# Nanobody substitutions against a Malikia granosa reductase C-terminal domain

The surface this nanobody covered was a patch of largely hydrophobic strands, bordered by short helical segments and loops, one of them rich in acidic residues. It belongs to the reductase C-terminal domain-containing protein from Malikia granosa. All structures and outcomes here were computed, and none has been tested experimentally.

Target sequence: MLQQSRSDQYNLNIQVLGIPLNDVEGIQRGSVESGQFSVFQFSGERLHSVISVNAPRDIKVAKRWLKQGTCPSPDVIADPSVRLDKLERAA

Starting nanobody: QVQLQESGGGLVQPGGSLRLSCAASGDISSIFLMGWYRQSPGKQRELVATIFVSGFTQHVYSVKGRFTISRENAKNAWYLQMNSLKPEDTGVYYCHALSGGRVNSWGQGTQVTVSS

Predicted structure:
């Protein structure tokens, strides 16, 4: 479930979609060093949860994927050169 | 692997205060996001506050000004100071960590009950 978790602080925007699974490796997009990244978790083939740090566009597309019941492969999600929002246009 | 253990919950009157503690063990040097979530009766677990490895914090609007997340590097611990508690703050509070290997860790939860 997406939480409306917003901060007035400009340098930290954490958004959570769903409730992350304990002790399960996720798929990271972006880098901790840059301070802009998301961690996606799957349960089987379906997207389960996302934590986004200063990456609100990742949350936006992930909401649609959860609603649709489909999403790109983990390899595509992990590739920062791929514009995730442009994949939605082809669908 | 990271293991988390909460403490500090309890029963308190409205307007009171509690301090929750989260003790981390295992591969703690890789933790880059630390936080507190809560689950009220009949609801899903929701974010309360987070602290990033840089030191910046985020608190959700409903607790801003009343709750403060902090960390103590020497003890590998983080805390949630909860002031001006309200009945709607009642729930199970879970500490959370996001670490290297893109792994989320949860504590087992500590009950906070705010009632007159």

Numbering runs sequentially along each chain, with no antibody scheme. Each variant was a set of one or more binder substitutions made on the running best and compared with it.

## CDR2 and CDR3 across the strands and loops

With p.Phe52Arg in place, predicted binding was far weaker than for the starting design. The binder's CDR2 Phe52 had nestled against target Leu12, Val32, Gly35 and Phe37, whereas the arginine variant had no reliable pose. A charged group probably suited this greasy pocket poorly.

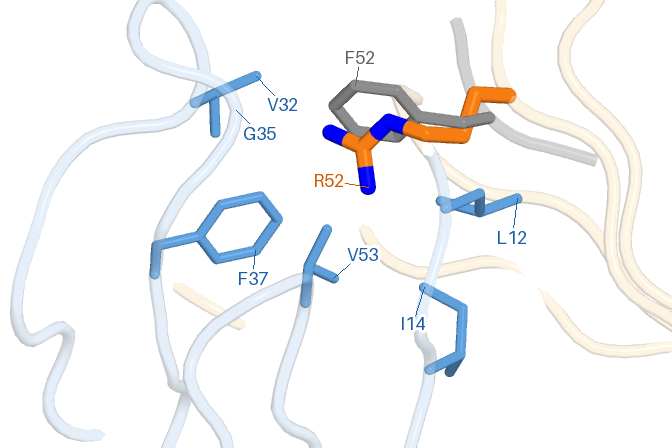
The p.Phe52Arg variant is laid onto the earlier pose near target Leu12, Val32, Gly35 and Phe37, with the old side chain gray, the new one orange and target residues blue. Dashes in these pictures mark polar contacts in a single prediction; some don't hold up in repeat predictions, and the text doesn't count them.

For this binder, p.Leu98Val was predicted to hinder binding severely. Leu98 in CDR3 had rested on the target's strand residues Val39 and Ile51, and with valine no convincing complex emerged. Valine is also hydrophobic, but it is shorter and may not have reached the strands.

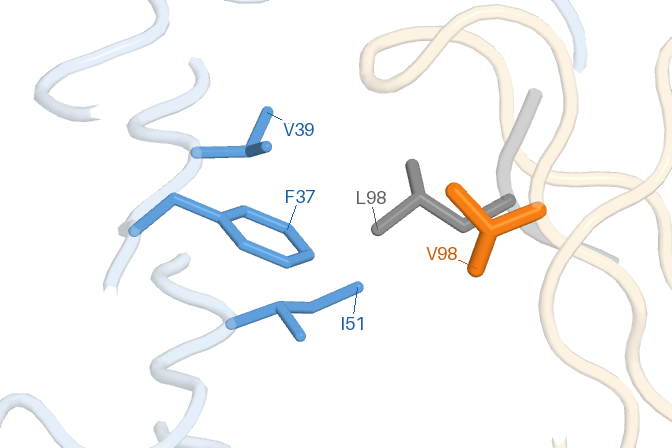
The p.Leu98Val substitution is shown with target Phe37, Val39 and Ile51.

After p.Thr57Asn + p.Val103Asp, the binder was expected to bind much more loosely. Its CDR2 Thr57 had only grazed target Leu12, while CDR3 Val103 had leaned on target Asp23. The new pose was uncertain. Repulsion between aspartates is a plausible cause, although neither substitution was tested alone.

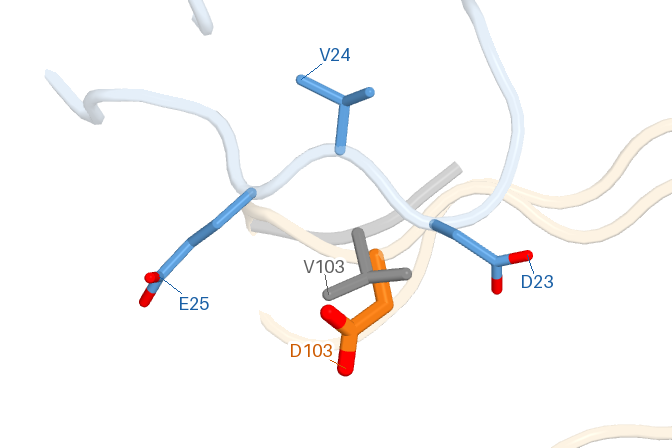
The p.Val103Asp substitution is shown with target Asp23, Val24 and Glu25.

After p.Phe56Leu, the binder was predicted to hold the target more tightly than the running best did. In CDR2, Phe56 had lain against target Asn11 and Leu12, and leucine met Tyr10 and Leu12 instead. The smaller, flexible side chain may have fitted this edge better. This variant became the running best.

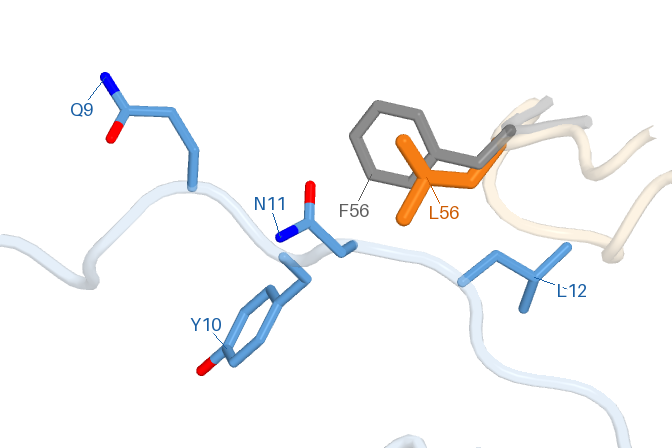
The p.Phe56Leu substitution is shown with target Tyr10, Asn11 and Leu12.

With p.Leu98Val made on this new background, modelled binding was again far weaker. Where leucine had covered target Val39 and Ile51, valine left the binder without a dependable pose. The change in CDR2 evidently did not compensate for the shorter side chain.

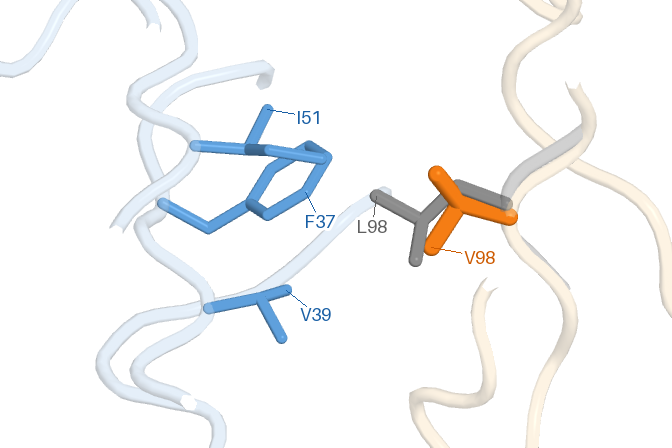
The p.Leu98Val substitution is shown beside target Phe37, Val39 and Ile51.

For this binder, p.Val53Phe was predicted to be binding-neutral and was not kept. The binder's Val53 in CDR2 had hardly reached target Val32. Phenylalanine made proper contact with it, but binder Leu98 lost target Ile51, so gain and loss may have cancelled.

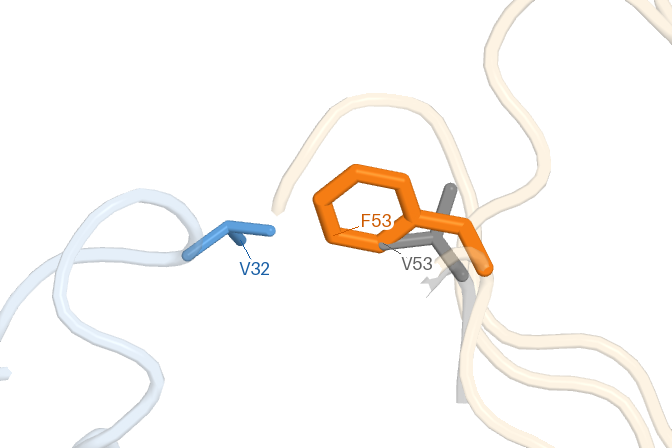
The p.Val53Phe substitution is shown with target Val32.

After p.Phe52Leu, the binder was predicted to bind more loosely. Leucine kept target Leu12 but gave up Val32, Gly35 and Phe37. Binder Leu56 also came away from target Tyr10 and Leu12, and binder Leu98 from target Ile51. Hydrophobicity alone seemed insufficient here, since leucine lacks the ring's broad, flat face.

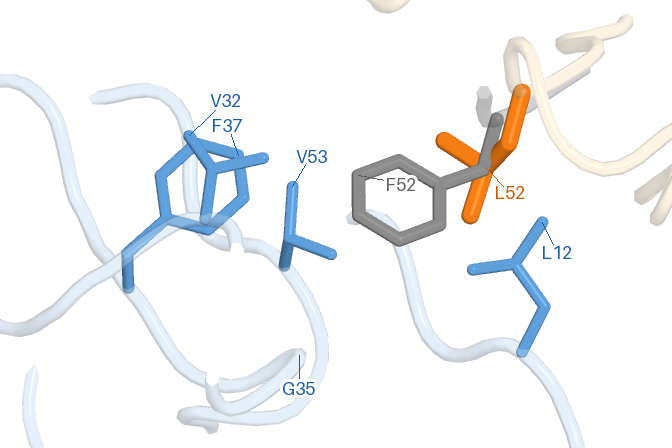
The p.Phe52Leu substitution is shown with target Leu12, Val32, Gly35 and Phe37.

After p.Leu98Ser, the binder was expected to hold on far more loosely than the running best. No trustworthy pose replaced leucine's contacts with target Val39 and Ile51. Serine is both short and polar, so this agreed with the valine results in suggesting a need for nonpolar reach.

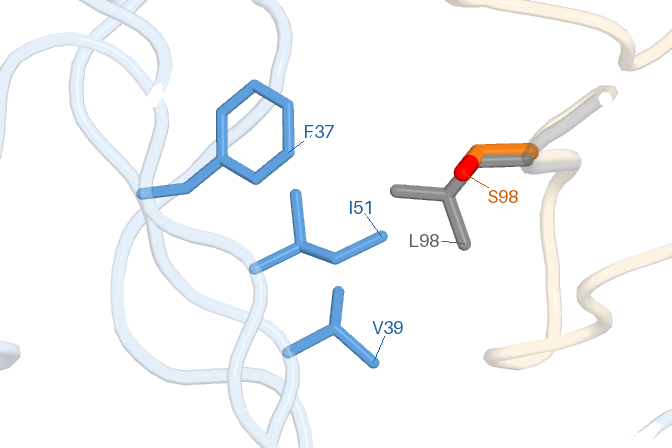
The p.Leu98Ser variant is laid onto the earlier pose beside target Phe37, Val39 and Ile51.

## The CDR3 turn and CDR1

With p.Gly101Leu in place, predicted binding was weaker than for the running best. Gly101 in CDR3 had skimmed target Glu25 and Gly26. Leucine merely brushed Glu25, and binder Phe52 lost target Gly35. The added bulk found nothing to cover and may have disturbed the loop.

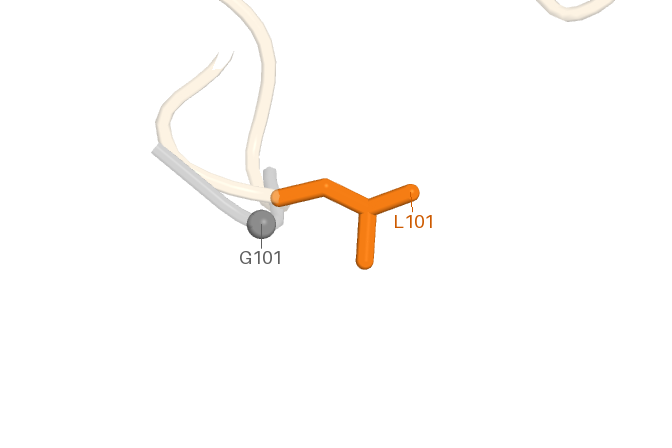
The p.Gly101Leu substitution is shown, with no target residue close enough to draw.

For this binder, p.Gly101Ala was binding-neutral in the prediction and was not carried forward. Alanine likewise only brushed target Glu25, while neighboring binder Arg102 gained packing against target Glu25 and lost it against Ile27. The turn apparently had room for a methyl group but no use for one.

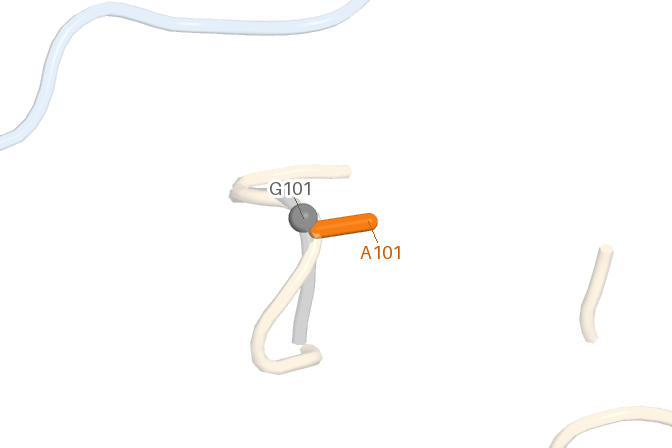
The p.Gly101Ala substitution is shown, with no target residue near enough to appear.

After p.Phe32Gln + p.Val103Trp, the binder was predicted to bind far more loosely. Its CDR1 Phe32 had contacted target Val32 and Phe37, and its Val103 target Asp23, but the variant could not be placed with confidence. Either a polar amide on the hydrophobic patch or a bulky indole against the loop could have been responsible.

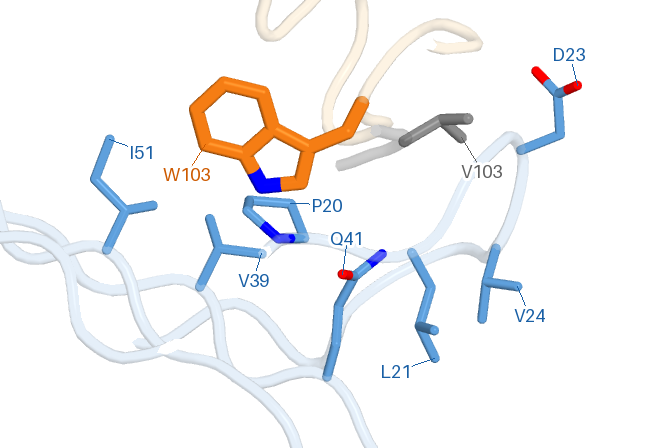
The p.Val103Trp substitution is shown with target Pro20, Leu21, Asp23, Val24, Val39, Gln41 and Ile51.

After p.Phe32Ala, the binder was predicted to grip the target more tightly than the running best did. Alanine kept target Val32 and released Phe37, which binder Leu98 took up in place of Ile51. Binder Leu33 gained target Val53, and binder Arg102 packed against target Glu25 while losing its packing and one hydrogen bond at Gly26.

Removing the ring may have let neighboring side chains settle onto the strands. The earlier glutamine, longer and polar, need not have allowed that, and it came with another substitution. The alanine variant became the running best.

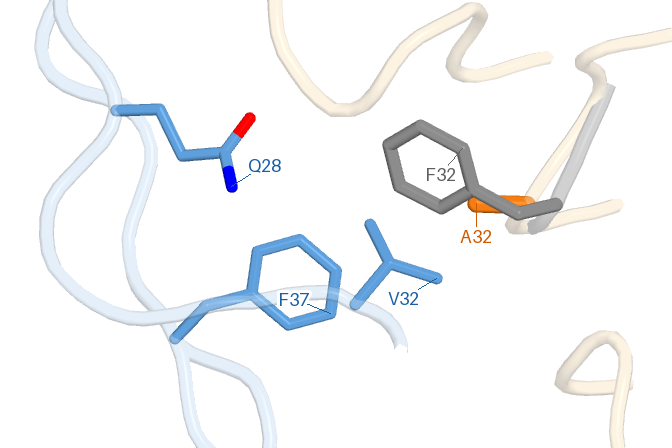
The p.Phe32Ala substitution is shown with target Gln28, Val32 and Phe37.

## CDR2 and the hydrophobic pocket

With p.Thr57Glu + p.Gln58Glu in place, modelled binding was stronger than for the running best. Binder Thr57 had grazed target Leu12, while binder Gln58 had contacted target Leu12, Asn13 and Ile14 and hydrogen-bonded to the Ile14 backbone. Neither glutamate made a lasting contact, and the pose shifted.

Binder Ser54 gained a hydrogen bond to the target's Val32 backbone, binder His59 met target Leu12, and binder Arg102 met target Gln28. Meanwhile, binder Leu33 left target Ile14 and binder Leu56 left target Tyr10. The benefit probably came from this repositioning and cannot be assigned to either glutamate alone. Both were carried forward in the new running best.

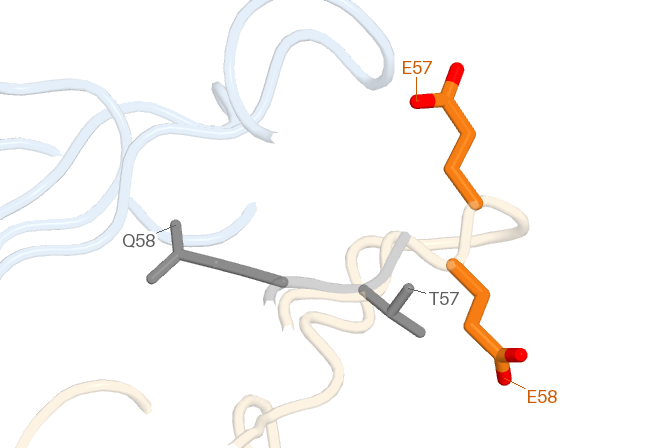
The p.Thr57Glu + p.Gln58Glu pair is shown with the old binder laid onto the new pose and no target residue close enough to draw.

For this binder, p.Phe52Tyr was predicted to hinder binding. Phe52 by then touched target Leu12, Val32, Gly35, Phe37 and Val53. Tyrosine kept this packing except at Val32 and hydrogen-bonded to the Val32 and Gly35 backbones, while binder Arg102 lost target Gln28. The new bonds may not have repaid the cost of removing water from the hydroxyl and fitting it into the pocket.

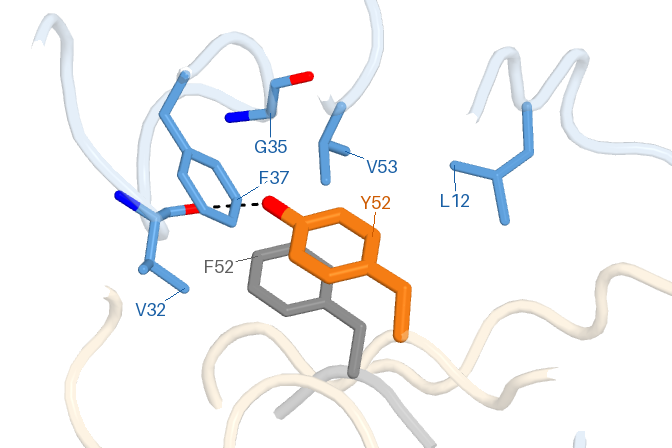
The p.Phe52Tyr substitution is shown with target Leu12, Val32, Gly35, Phe37 and Val53.

After p.Phe52Lys + p.Ser54His, the binder was expected to bind much more loosely. Lysine abandoned the ring's contacts and only grazed target Gly35. Histidine lay against target Glu33 without serine's bond to the Val32 backbone. Binder His59 also lost target Leu12, and binder Arg102 lost target Gln28. Losing the ring fitted the other results at position 52, though histidine may have contributed.

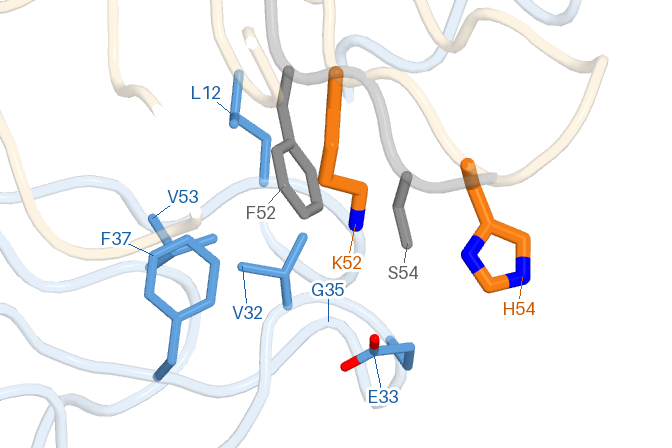
The p.Phe52Lys + p.Ser54His pair is shown with target Leu12, Val32, Glu33, Gly35, Phe37 and Val53.

## CDR3 and the acidic loop

After p.His96Arg, the binder was expected to hold on much more loosely than the running best. His96, at the base of CDR3, had scarcely touched target Ile51, yet the arginine variant had no credible pose. So faint a contact does not explain the loss, though a long, charged side chain may have been hard to accommodate there.

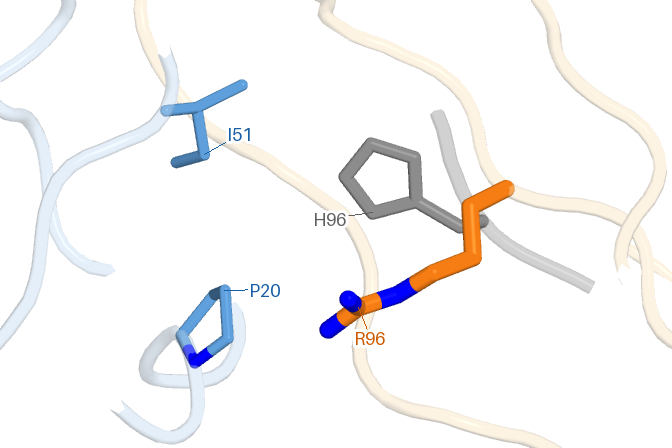
The p.His96Arg substitution is shown with target Pro20 and Ile51.

With p.Ser105Gly in place, predicted binding was far weaker. Ser105 in CDR3 had hydrogen-bonded to target Asp23, whereas glycine only brushed target Asn22. Binder Ser54 and His59 also lost their respective contacts with target Val32 and Leu12. The missing hydroxyl and a looser backbone may together have unsettled the whole pose.

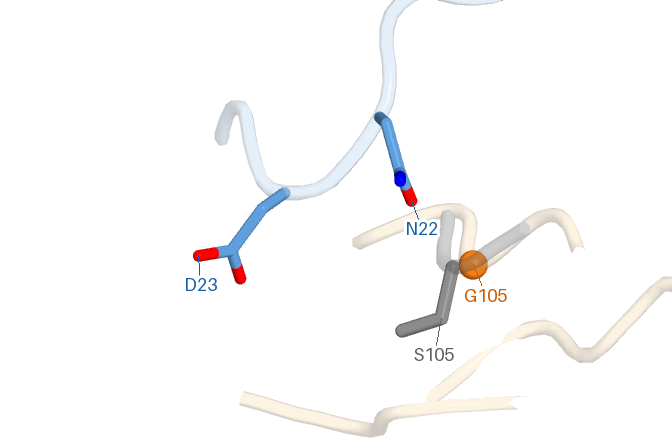
The p.Ser105Gly substitution is shown with target Asn22 and Asp23.

For this binder, p.Gly101Ser + p.Val103Glu was predicted to hinder binding greatly. Binder Gly101 had lightly touched target Gln28, Val32, Phe37 and Val39, and serine added a hydrogen bond to Gln28. Binder Val103 had rested on target Asp23 and Glu25, but glutamate brought a like charge close to Asp23. Repulsion seems the likelier cause, echoing the aspartate variant, although the substitutions were not separated.

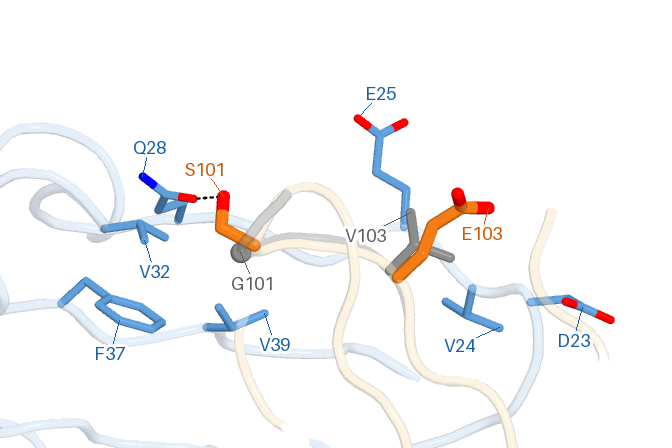
The p.Gly101Ser + p.Val103Glu pair is shown with target Asp23, Glu25, Gln28, Val32, Phe37 and Val39.

## The whole interface

The best design overall carried p.Phe32Ala + p.Phe56Leu + p.Thr57Glu + p.Gln58Glu. It was predicted to bind far better than the starting nanobody, with a confidently modelled interface.

Final nanobody: QVQLQESGGGLVQPGGSLRLSCAASGDISSIALMGWYRQSPGKQRELVATIFVSGLEEHVYSVKGRFTISRENAKNAWYLQMNSLKPEDTGVYYCHALSGGRVNSWGQGTQVTVSS

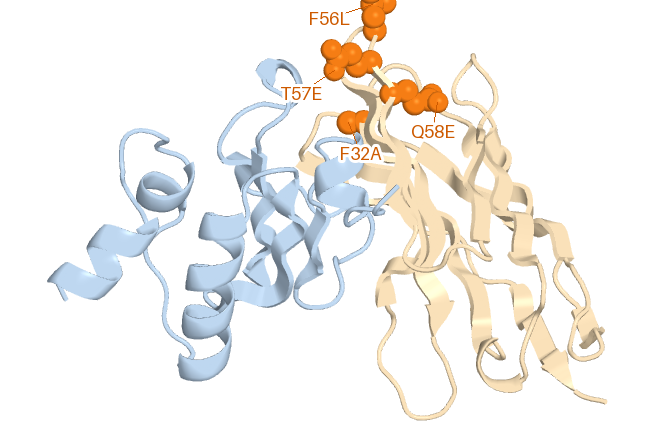
The final complex is shown with the target pale blue, the binder pale orange and side chains that differ from the start as orange spheres.

On the hydrophobic face, the predictions favored phenylalanine at binder position 52, filling the pocket of target Leu12, Val32, Gly35, Phe37 and Val53, and leucine at binder position 98, reaching target Phe37 and Val39. Nearby, they preferred smaller nonpolar residues to phenylalanine, with alanine at binder position 32 and leucine at 56. The binder's glutamates at 57 and 58 were favored as a pair, apparently through their effect on the pose.

Along the acidic loop, the favored design kept binder Ser105 hydrogen-bonded to target Asp23 and a compact, uncharged Val103 beside it. Binder Arg102, Asn104 and Trp106 made backbone hydrogen bonds along this loop, but were never varied.

The predictions argued against charged, aliphatic or hydroxyl-bearing replacements for binder Phe52, shorter side chains at 98, arginine at 96, bulk at 101 and glycine at 105. Acidic residues at binder position 103 also looked best avoided, although that evidence came only from paired substitutions.